Interviewer: The target is a DUF2231 domain-containing protein from Micrococcales, possibly just one domain of it: MTAHPVLASLDRLETSRMLAPVADALRRASEAVTSDVRVRELLQGSHLGHPMHAALAMLPVGAWASSVLLAGPRHGAGARRLLRTAVLATPVVAVTGLADARRLDARRRRVAVVHVACNLVASTLGAAALARTSPGQHPGRVASLGGFAVLMAGGFLGGHLSARIGAPPPPRGAGAAEERPLGRLVSAQDDDDD

The starting design is a 90-residue minibinder: MKKKETEKALDKILEIFVKVLPDSDDPEDLELFKEFFYDLMNGDPDSAEEKLKKIMKNDKDGNLFALFIKPTFYFYMFFYDFFKFYYKKS

Co-folded model of the target and the binder:
């Protein structure tokens, strides 16, 4: 029997020659945004010891999920506010994800390109859902549900990446006597590790 | 950047989020939400659920903040358990 279809699909993404140049552009953008070590440590969550992107990502996902779950005619305004907030929060959360992209190896960065594309498509559908109905009404249902489905697919890819990336690097200088040897045990696939 | 500066930035993001999304003016709800968020971030869902329950008691029917925080908690738990289980078996 062949391997699990999800794993086979991930392997295709990870080895895609078509995604390689886009993944390299994503790496370069990540390096530009995080060129200042203080910005890098903030966006990656180094001082918290927990990935900032994963933590913040629950906010737009929760807001969109709540929008979808609010059924019935009396909840239209609430569902709109929740979806609007999810769409508006996404760029802020996306910046923290971009900061983490340099921590991925080349194979996972190709998956990250698809993850970003999913989030862009979802955001576009969310914006469309908001634009197609009046205040007080539920967001356009086809676009909102379709956008949420795409967001969940992107969320699966994000979880896959998060499992590979692990905890952020400790901040420079803090607790230097307890810091691990230079980078060889953390994100060893990317030689941009500072 | 030091830990306190990072926490200030995160707290500001959470304050903006609460102001935009749930439209809550109650300072206790803001503090409970921050504690809830930090509990989830630190992997303490039992403590986060205690904060969720307090928010649900303070904000009765029709409050958008209460309607937001409960699904957020359960989707967080779904993803947390799914990936913990999935990668533990892998």
């Amino acid at each position: 029997m062949t391997a699990h279809p999800v794993l086979a699909s991930l392997d295709r993404l990870e080895t895609s020659r078509m995604l390689a140049p886009v993944a390299d552009a994503l790496r370069r953008a990540s390096e530009a945004v995080t060129s200042d070590v203080r910005v890098r440590e903030l966006l990656q969550g180094s001082h918290l010891g927990h990935p900032m992107h994963a933590a913040l990502a629950m906010l737009p996902v929760g807001a969109w999920a709540s929008s979808v779950l609010l059924a019935g005619p009396r909840h239209g305004a609430g569902a709109r506010r929740l979806l609007r907030t999810a769409v508006l929060a996404t760029p802020v959360v996306a910046v923290t994800g971009l900061a983490d992209a340099r921590r991925l190896d080349a194979r996972r960065r190709r998956v990250a390109v698809v993850h970003v594309a999913c989030n862009l498509v979802a955001s576009t559908l969310g914006a469309a859902a908001l634009a197609r109905t009046s205040p007080g009404q539920h967001p356009g249902r086809v676009a909102s549900l379709g956008g949420f489905a795409v967001l969940m697919a992107g969320g699966f890819l994000g979880g896959h990446l998060s499992a590979r990336i692990g905890a952020p690097p400790p901040p420079r200088g803090a607790g230097a006597a307890e810091e691990r040897p230079l980078g060889r045990l953390v994100s060893a696939q990317d030689d941009d590790d500072d | 950047m030091k830990k306190k500066e990072t926490e200030k930035a995160l707290d500001k993001i959470l304050e903006i989020f609460v102001k935009v999304l749930p439209d809550s003016d109650d300072p206790e709800d803001l503090e409970l939400f921050k504690e809830f968020f930090y509990d989830l971030m630190n992997g303490d869902p039992d403590s986060a659920e205690e904060k969720l329950k307090k928010i649900m008691k303070n904000d009765k029917d029709g409050n958008l903040f209460a309607l937001f925080i409960k699904p957020t908690f359960y989707f967080y738990m779904f993803f947390y358990d799914f990936f913990k289980f999935y990668y533990k078996k892998s």

What is the site like?

Designer: It is mostly helical and hydrophobic, including target L48, L56, M58, L59, F148 and F156, with polar residues such as H47, H50 and R81. All structures and outcomes here are computed, not measured. Each variant is compared with the reference, the best design so far.

Interviewer: Take K2->Y + F82->N. Binder K2 grazes target H47, and binder F82 rests against target F156. Should binding rise or fall?

Designer: Fall, most likely. Y2 settles against H47, but N82 makes no lasting contact. Losing an aromatic pairing may be the cost, though the replacements cannot be judged separately.

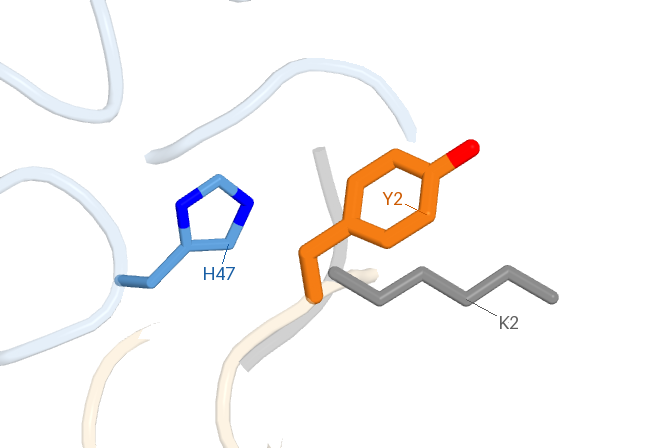
K2->Y beside target H47, with the old side chain gray, the new one orange and target residues blue. In every panel, a dashed line is a polar contact in that particular model; the text counts only contacts that most of the models share.

Interviewer: Binder F33, in helix 2, only brushes target L59. Is F33->K a predicted improvement?

Designer: No, a large regression. The model cannot place this binder confidently. So light a contact hardly explains that; the ring may support the binder's own fold.

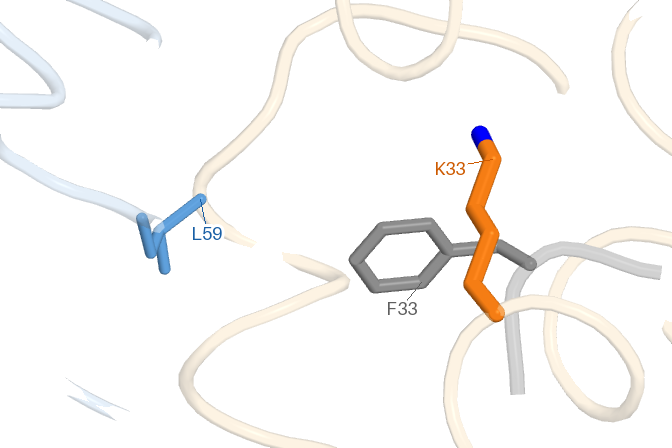
F33->K with target L59.

Interviewer: Binder K3 skims target H47. What is the expected effect of K3->R?

Designer: None. R3 lies against target H47 and L48 and hydrogen-bonds to their backbone, but bonds near a chain end may do little more than replace bonds to water.

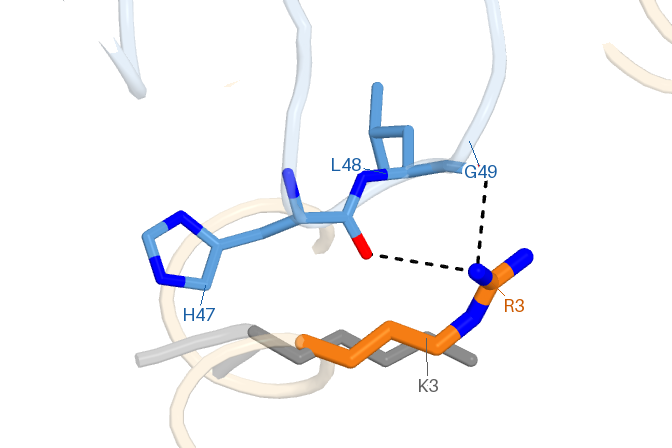
K3->R with target H47, L48 and G49.

Interviewer: Back to binder F33 and its light touch on target L59. Does F33->N make the modelled binder stick better?

Designer: No, much worse, and again its placement is uncertain. Charged and neutral polar side chains fare alike, suggesting this position needs hydrophobic bulk.

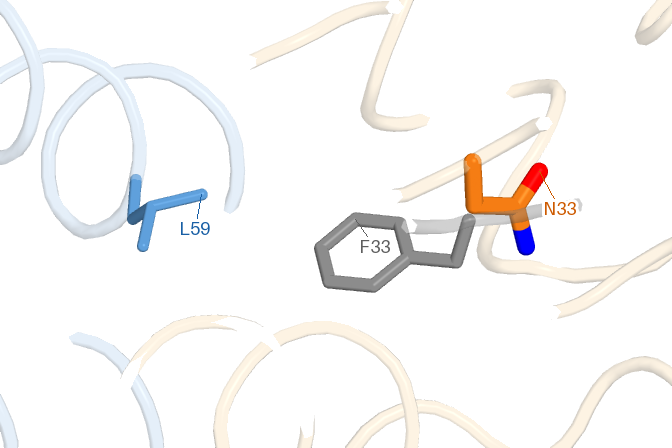
F33->N with target L59.

Interviewer: Binder V20 meets target T85 and forms a backbone hydrogen bond with target R81. Would V20->E be expected to raise or lower binding?

Designer: Raise it, most likely. E20 keeps both interactions and adds a salt bridge to target R84. An acid probably suits this positively charged stretch better than valine does. This becomes the reference.

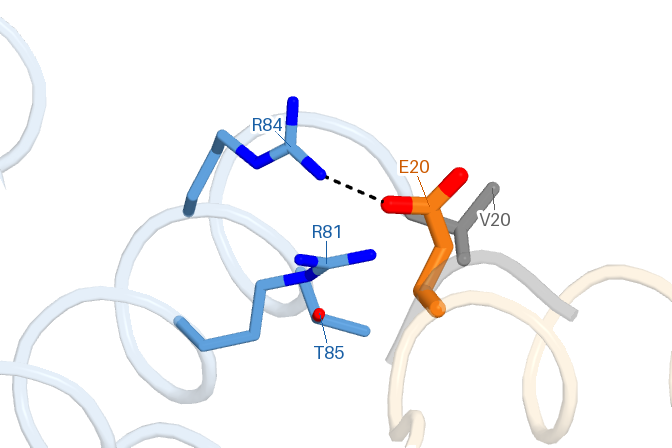
V20->E with target R81, R84 and T85.

Interviewer: Binder I13, in helix 1, hardly reaches target L56. Does I13->F improve predicted binding?

Designer: Yes, an improvement. F13 nestles against target L56 and V92, plausibly filling hydrophobic space that isoleucine leaves open. Other contacts shift too: binder L21 gains a backbone hydrogen bond with target R81, while binder L14 leaves target L59. The reference now carries E20 and F13.

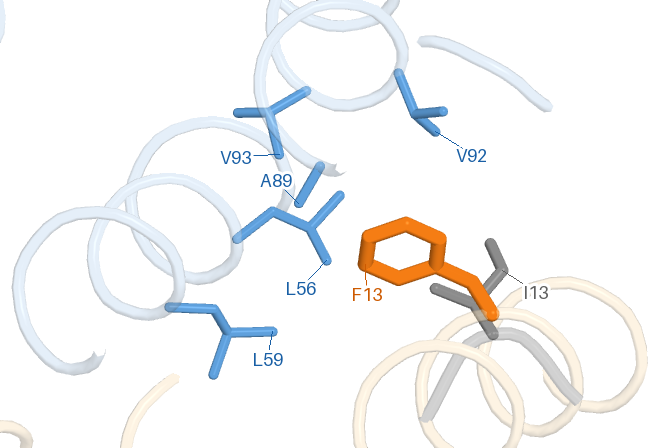
I13->F with target L56, L59, A89 and V92.

Interviewer: Binder L10 sits against target M52. What is the forecast for L10->Y?

Designer: Decline. Y10 reaches target L42, L48, M52 and L56 and hydrogen-bonds to the L42 backbone, while binder L21 loses its bond to R81. The contacts don't settle the cause, but the larger ring may crowd its surroundings.

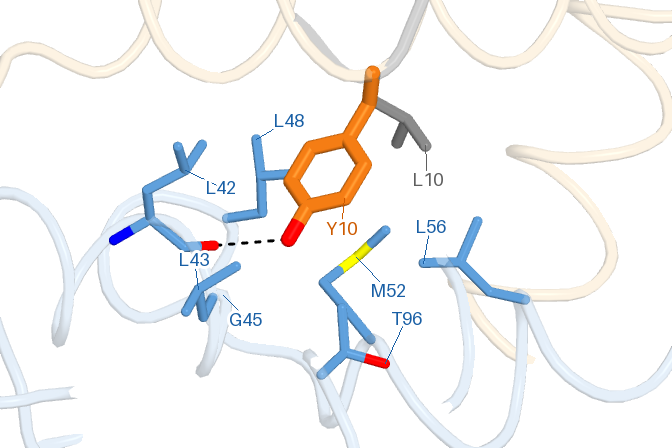
L10->Y with target L42, L48, M52 and L56.

Interviewer: Binder E7 leans on target L48, and binder M41 on target L48, H50 and A55. Should E7->I + M41->D give a tighter complex?

Designer: No, a much weaker one is predicted. I7 scarcely meets L48. D41 hydrogen-bonds to H50 and keeps A55, but leaves L48. Putting a charge in hydrophobic surroundings is a likely cost, although I7 may share the blame.

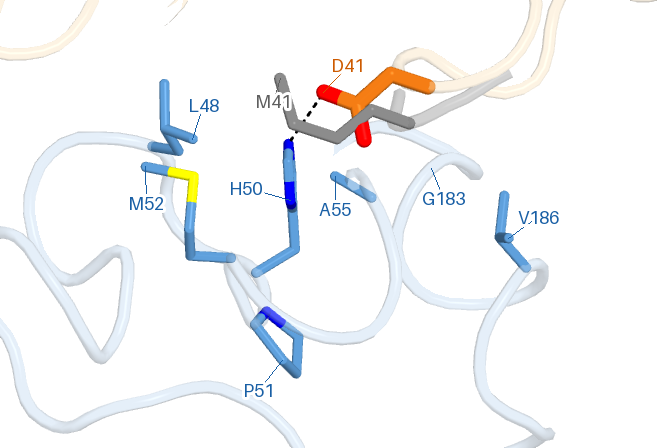
M41->D with target L48, H50, M52 and A55.

Interviewer: Would L10->I, at the binder's contact with target M52, push binding up or down?

Designer: Neither; it would likely stay unchanged. I10 still meets M52, so a similarly sized aliphatic residue seems to serve. The L21 bond to R81 disappears here too, so that loss alone is unlikely to explain the tyrosine result.

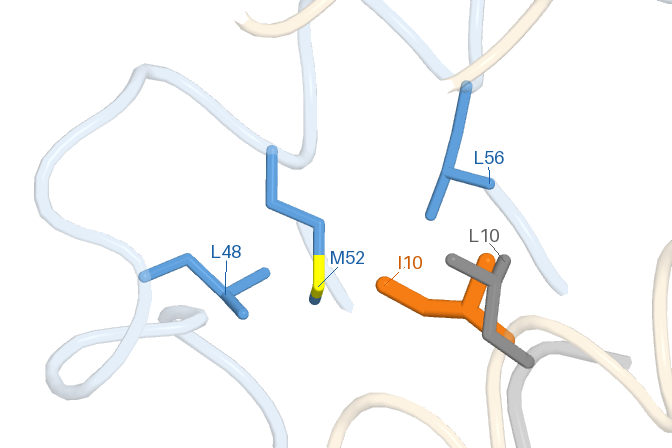
L10->I with target L48, M52 and L56.

Interviewer: Binder L67, in helix 4, lightly touches target S66 and L70. Is L67->R computed to be an improvement?

Designer: No, it is neither better nor worse. R67 lies along L70 and has a backbone hydrogen bond with S66. Arginine's long stem may stand in for leucine while its charge stays in water.

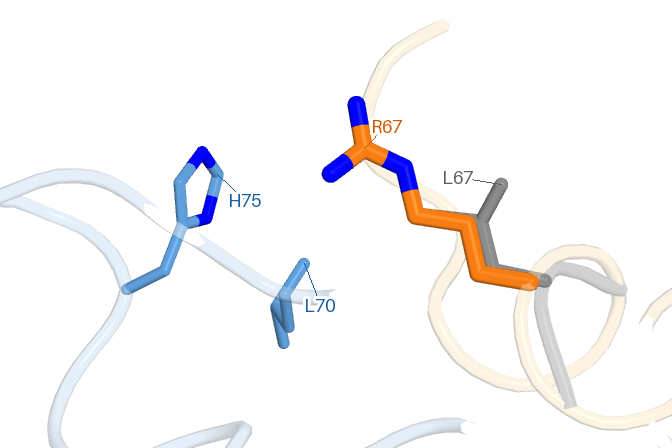
L67->R with target L70 and H75.

Interviewer: Binder T6 contacts target L42 and L48, and binder Y76 contacts target M58. What is the prediction for T6->V + Y76->M?

Designer: Decline. V6 keeps its partners and adds target H47, and M76 still meets M58. Binder N42 loses target H50 and binder P71 loses target L69, but the contacts offer no clear cause and single out neither replacement.

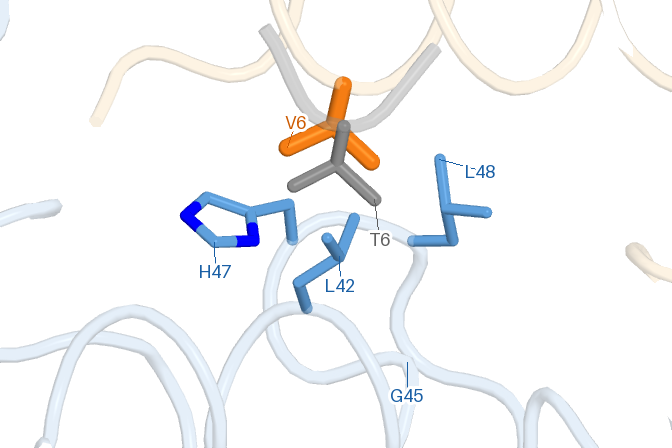
T6->V with target L42, H47 and L48.

Interviewer: Does E7->P, where the binder's glutamate lies against target L48, help the modelled binder hold on?

Designer: No, it makes binding worse. P7 meets target L42 instead, and binder T6 loses that residue. Proline lacks the backbone hydrogen that a helix uses for bonding, so it probably distorts the start of helix 1.

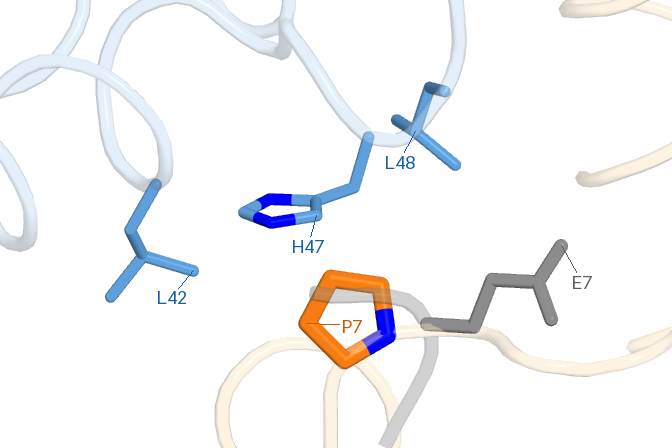
E7->P with target L42, H47 and L48.

Interviewer: Binder F37, in helix 2, covers target A55, L56 and L59. Which way would F37->L be expected to move binding?

Designer: Sharply down. L37 only grazes A55 and L56 and no longer reaches L59. Being hydrophobic is apparently not enough; this patch seems to need the ring's breadth.

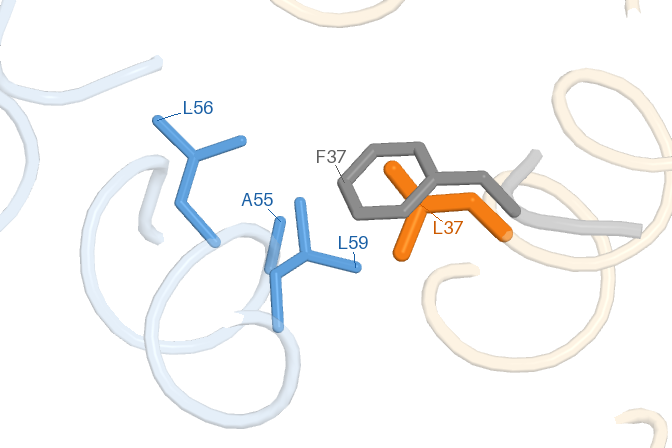
F37->L with target A55, L56 and L59.

Interviewer: Is M41->I a predicted improvement, given that binder M41 spans target L48, H50 and A55?

Designer: No, binding comes out about level. I41 keeps L48 and H50 but gives up A55. Methionine itself seems dispensable if another hydrophobic residue stays against L48.

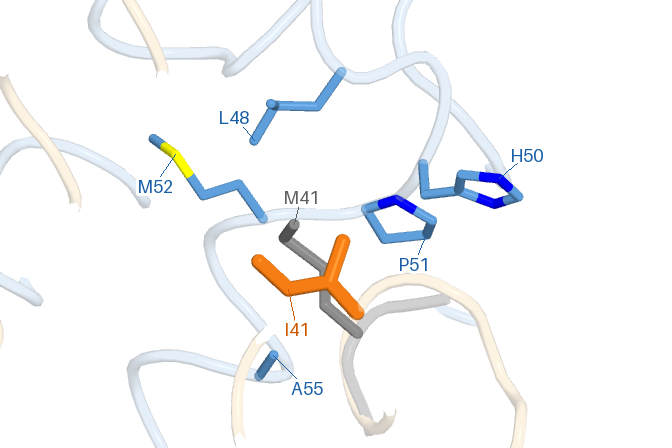
M41->I with target L48, H50, M52 and A55.

Interviewer: Binder E5 has no stable target contact, while binder F37 lies over target A55, L56 and L59. What is the brief forecast for E5->L + F37->N?

Designer: Steep decline. L5 also finds no partner, N37 just brushes L59, and the binder shifts position. The replacements come together, but the earlier leucine result makes losing the ring the likelier cause.

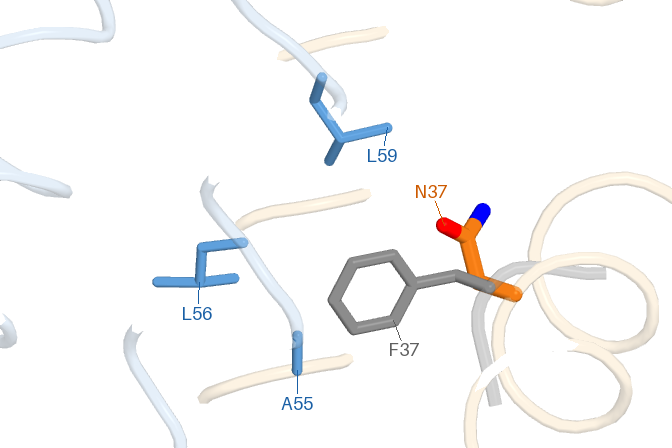
F37->N with target A55, L56 and L59.

Interviewer: Binder N42 touches target H50, and binder N58, in helix 3, has no regular target contact. Does N42->K + N58->K make the binder stick better in the model?

Designer: Yes, it improves binding. K42 still touches H50 and K58 still has no partner, so the contacts don't explain it. Lysine favors helices more than asparagine does, and the added charge could matter, but neither replacement can be credited alone. Both join the reference.

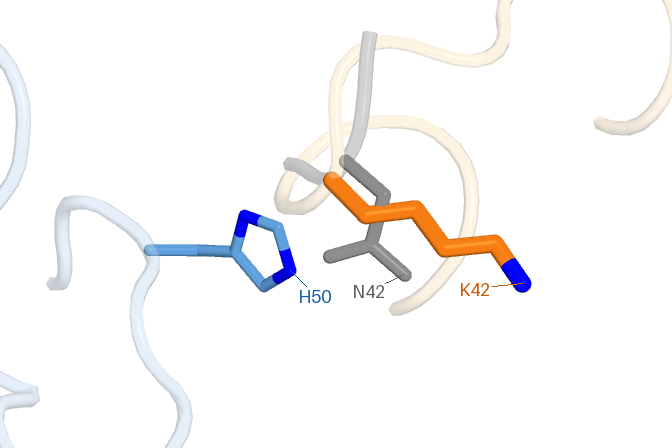
N42->K with target H50.

Interviewer: Binder K2 now rests against target H47. Should K2->S raise or lower binding?

Designer: Probably neither. S2 barely reaches H47, while binder M1 gains a backbone hydrogen bond to it and a contact with target L42. The chain end seems able to rearrange at little cost.

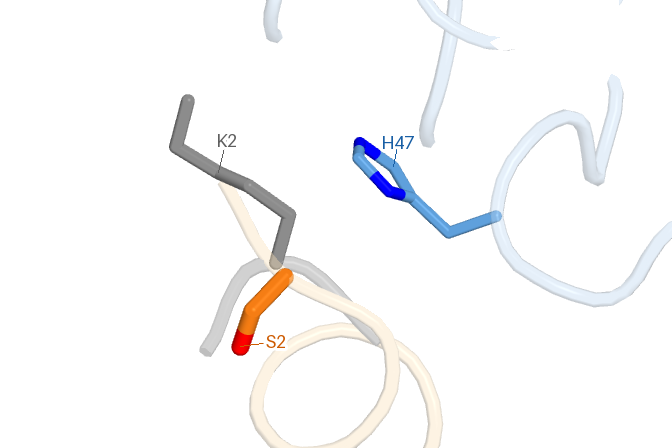
K2->S with target H47.

Interviewer: Binder L64, in helix 4, fits against target L70 and G78. Does L64->K represent a predicted improvement?

Designer: No, a regression. K64 keeps L70 but loses G78. That contact also disappears with K2->S at no apparent cost, so the likelier problem is a charge in a hydrophobic spot near target R81.

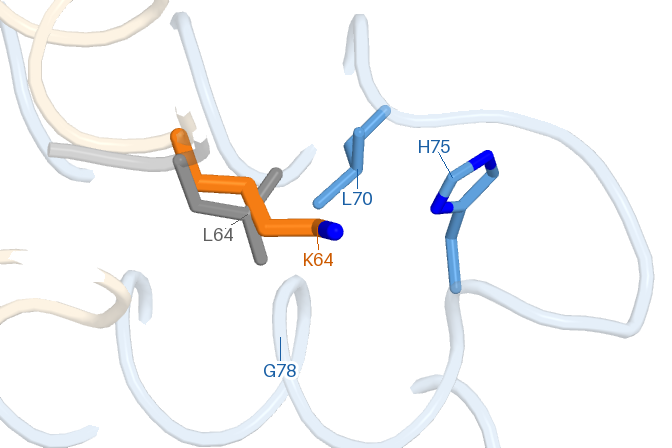
L64->K with target L70, H75 and G78.

Interviewer: Which design is best overall?

Designer: The one carrying I13->F + V20->E + N42->K + N58->K. Its modelled interface is confident, and it is predicted to bind far better than the start: MKKKETEKALDKFLEIFVKELPDSDDPEDLELFKEFFYDLMKGDPDSAEEKLKKIMKKDKDGNLFALFIKPTFYFYMFFYDFFKFYYKKS

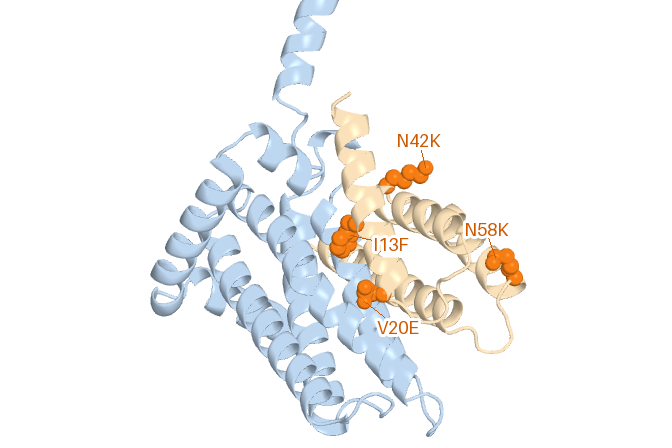
The final complex, with the target pale blue, the binder pale orange and side chains that differ from the start as orange spheres.

Interviewer: What does this target want from a binder?

Designer: The predictions favor broad hydrophobic coverage with a well-placed charge beside it. That means binder F37 over target A55, L56 and L59, F13 against target L56 and V92, and an acid at binder position 20 facing target R84. Binder F33 should stay despite its modest contact. Binder positions 10 and 41 suit medium hydrophobic side chains, position 64 prefers leucine to lysine, and lysines at 42 and 58 are favored as a pair.

The aromatic face of helix 4 supplies much of the remaining interface: binder F75, F79, F82 and F83 cover target F148, M152 and F156, and binder Y87 hydrogen-bonds to target H160, though none is varied on its own. Binder positions 2, 3 and 67 show some tolerance.

The predictions argue against polar residues at binder position 33, smaller ones at 37, tyrosine at 10, proline at 7 and probably an acid at 41. Extra contacts alone do not reliably improve predicted binding.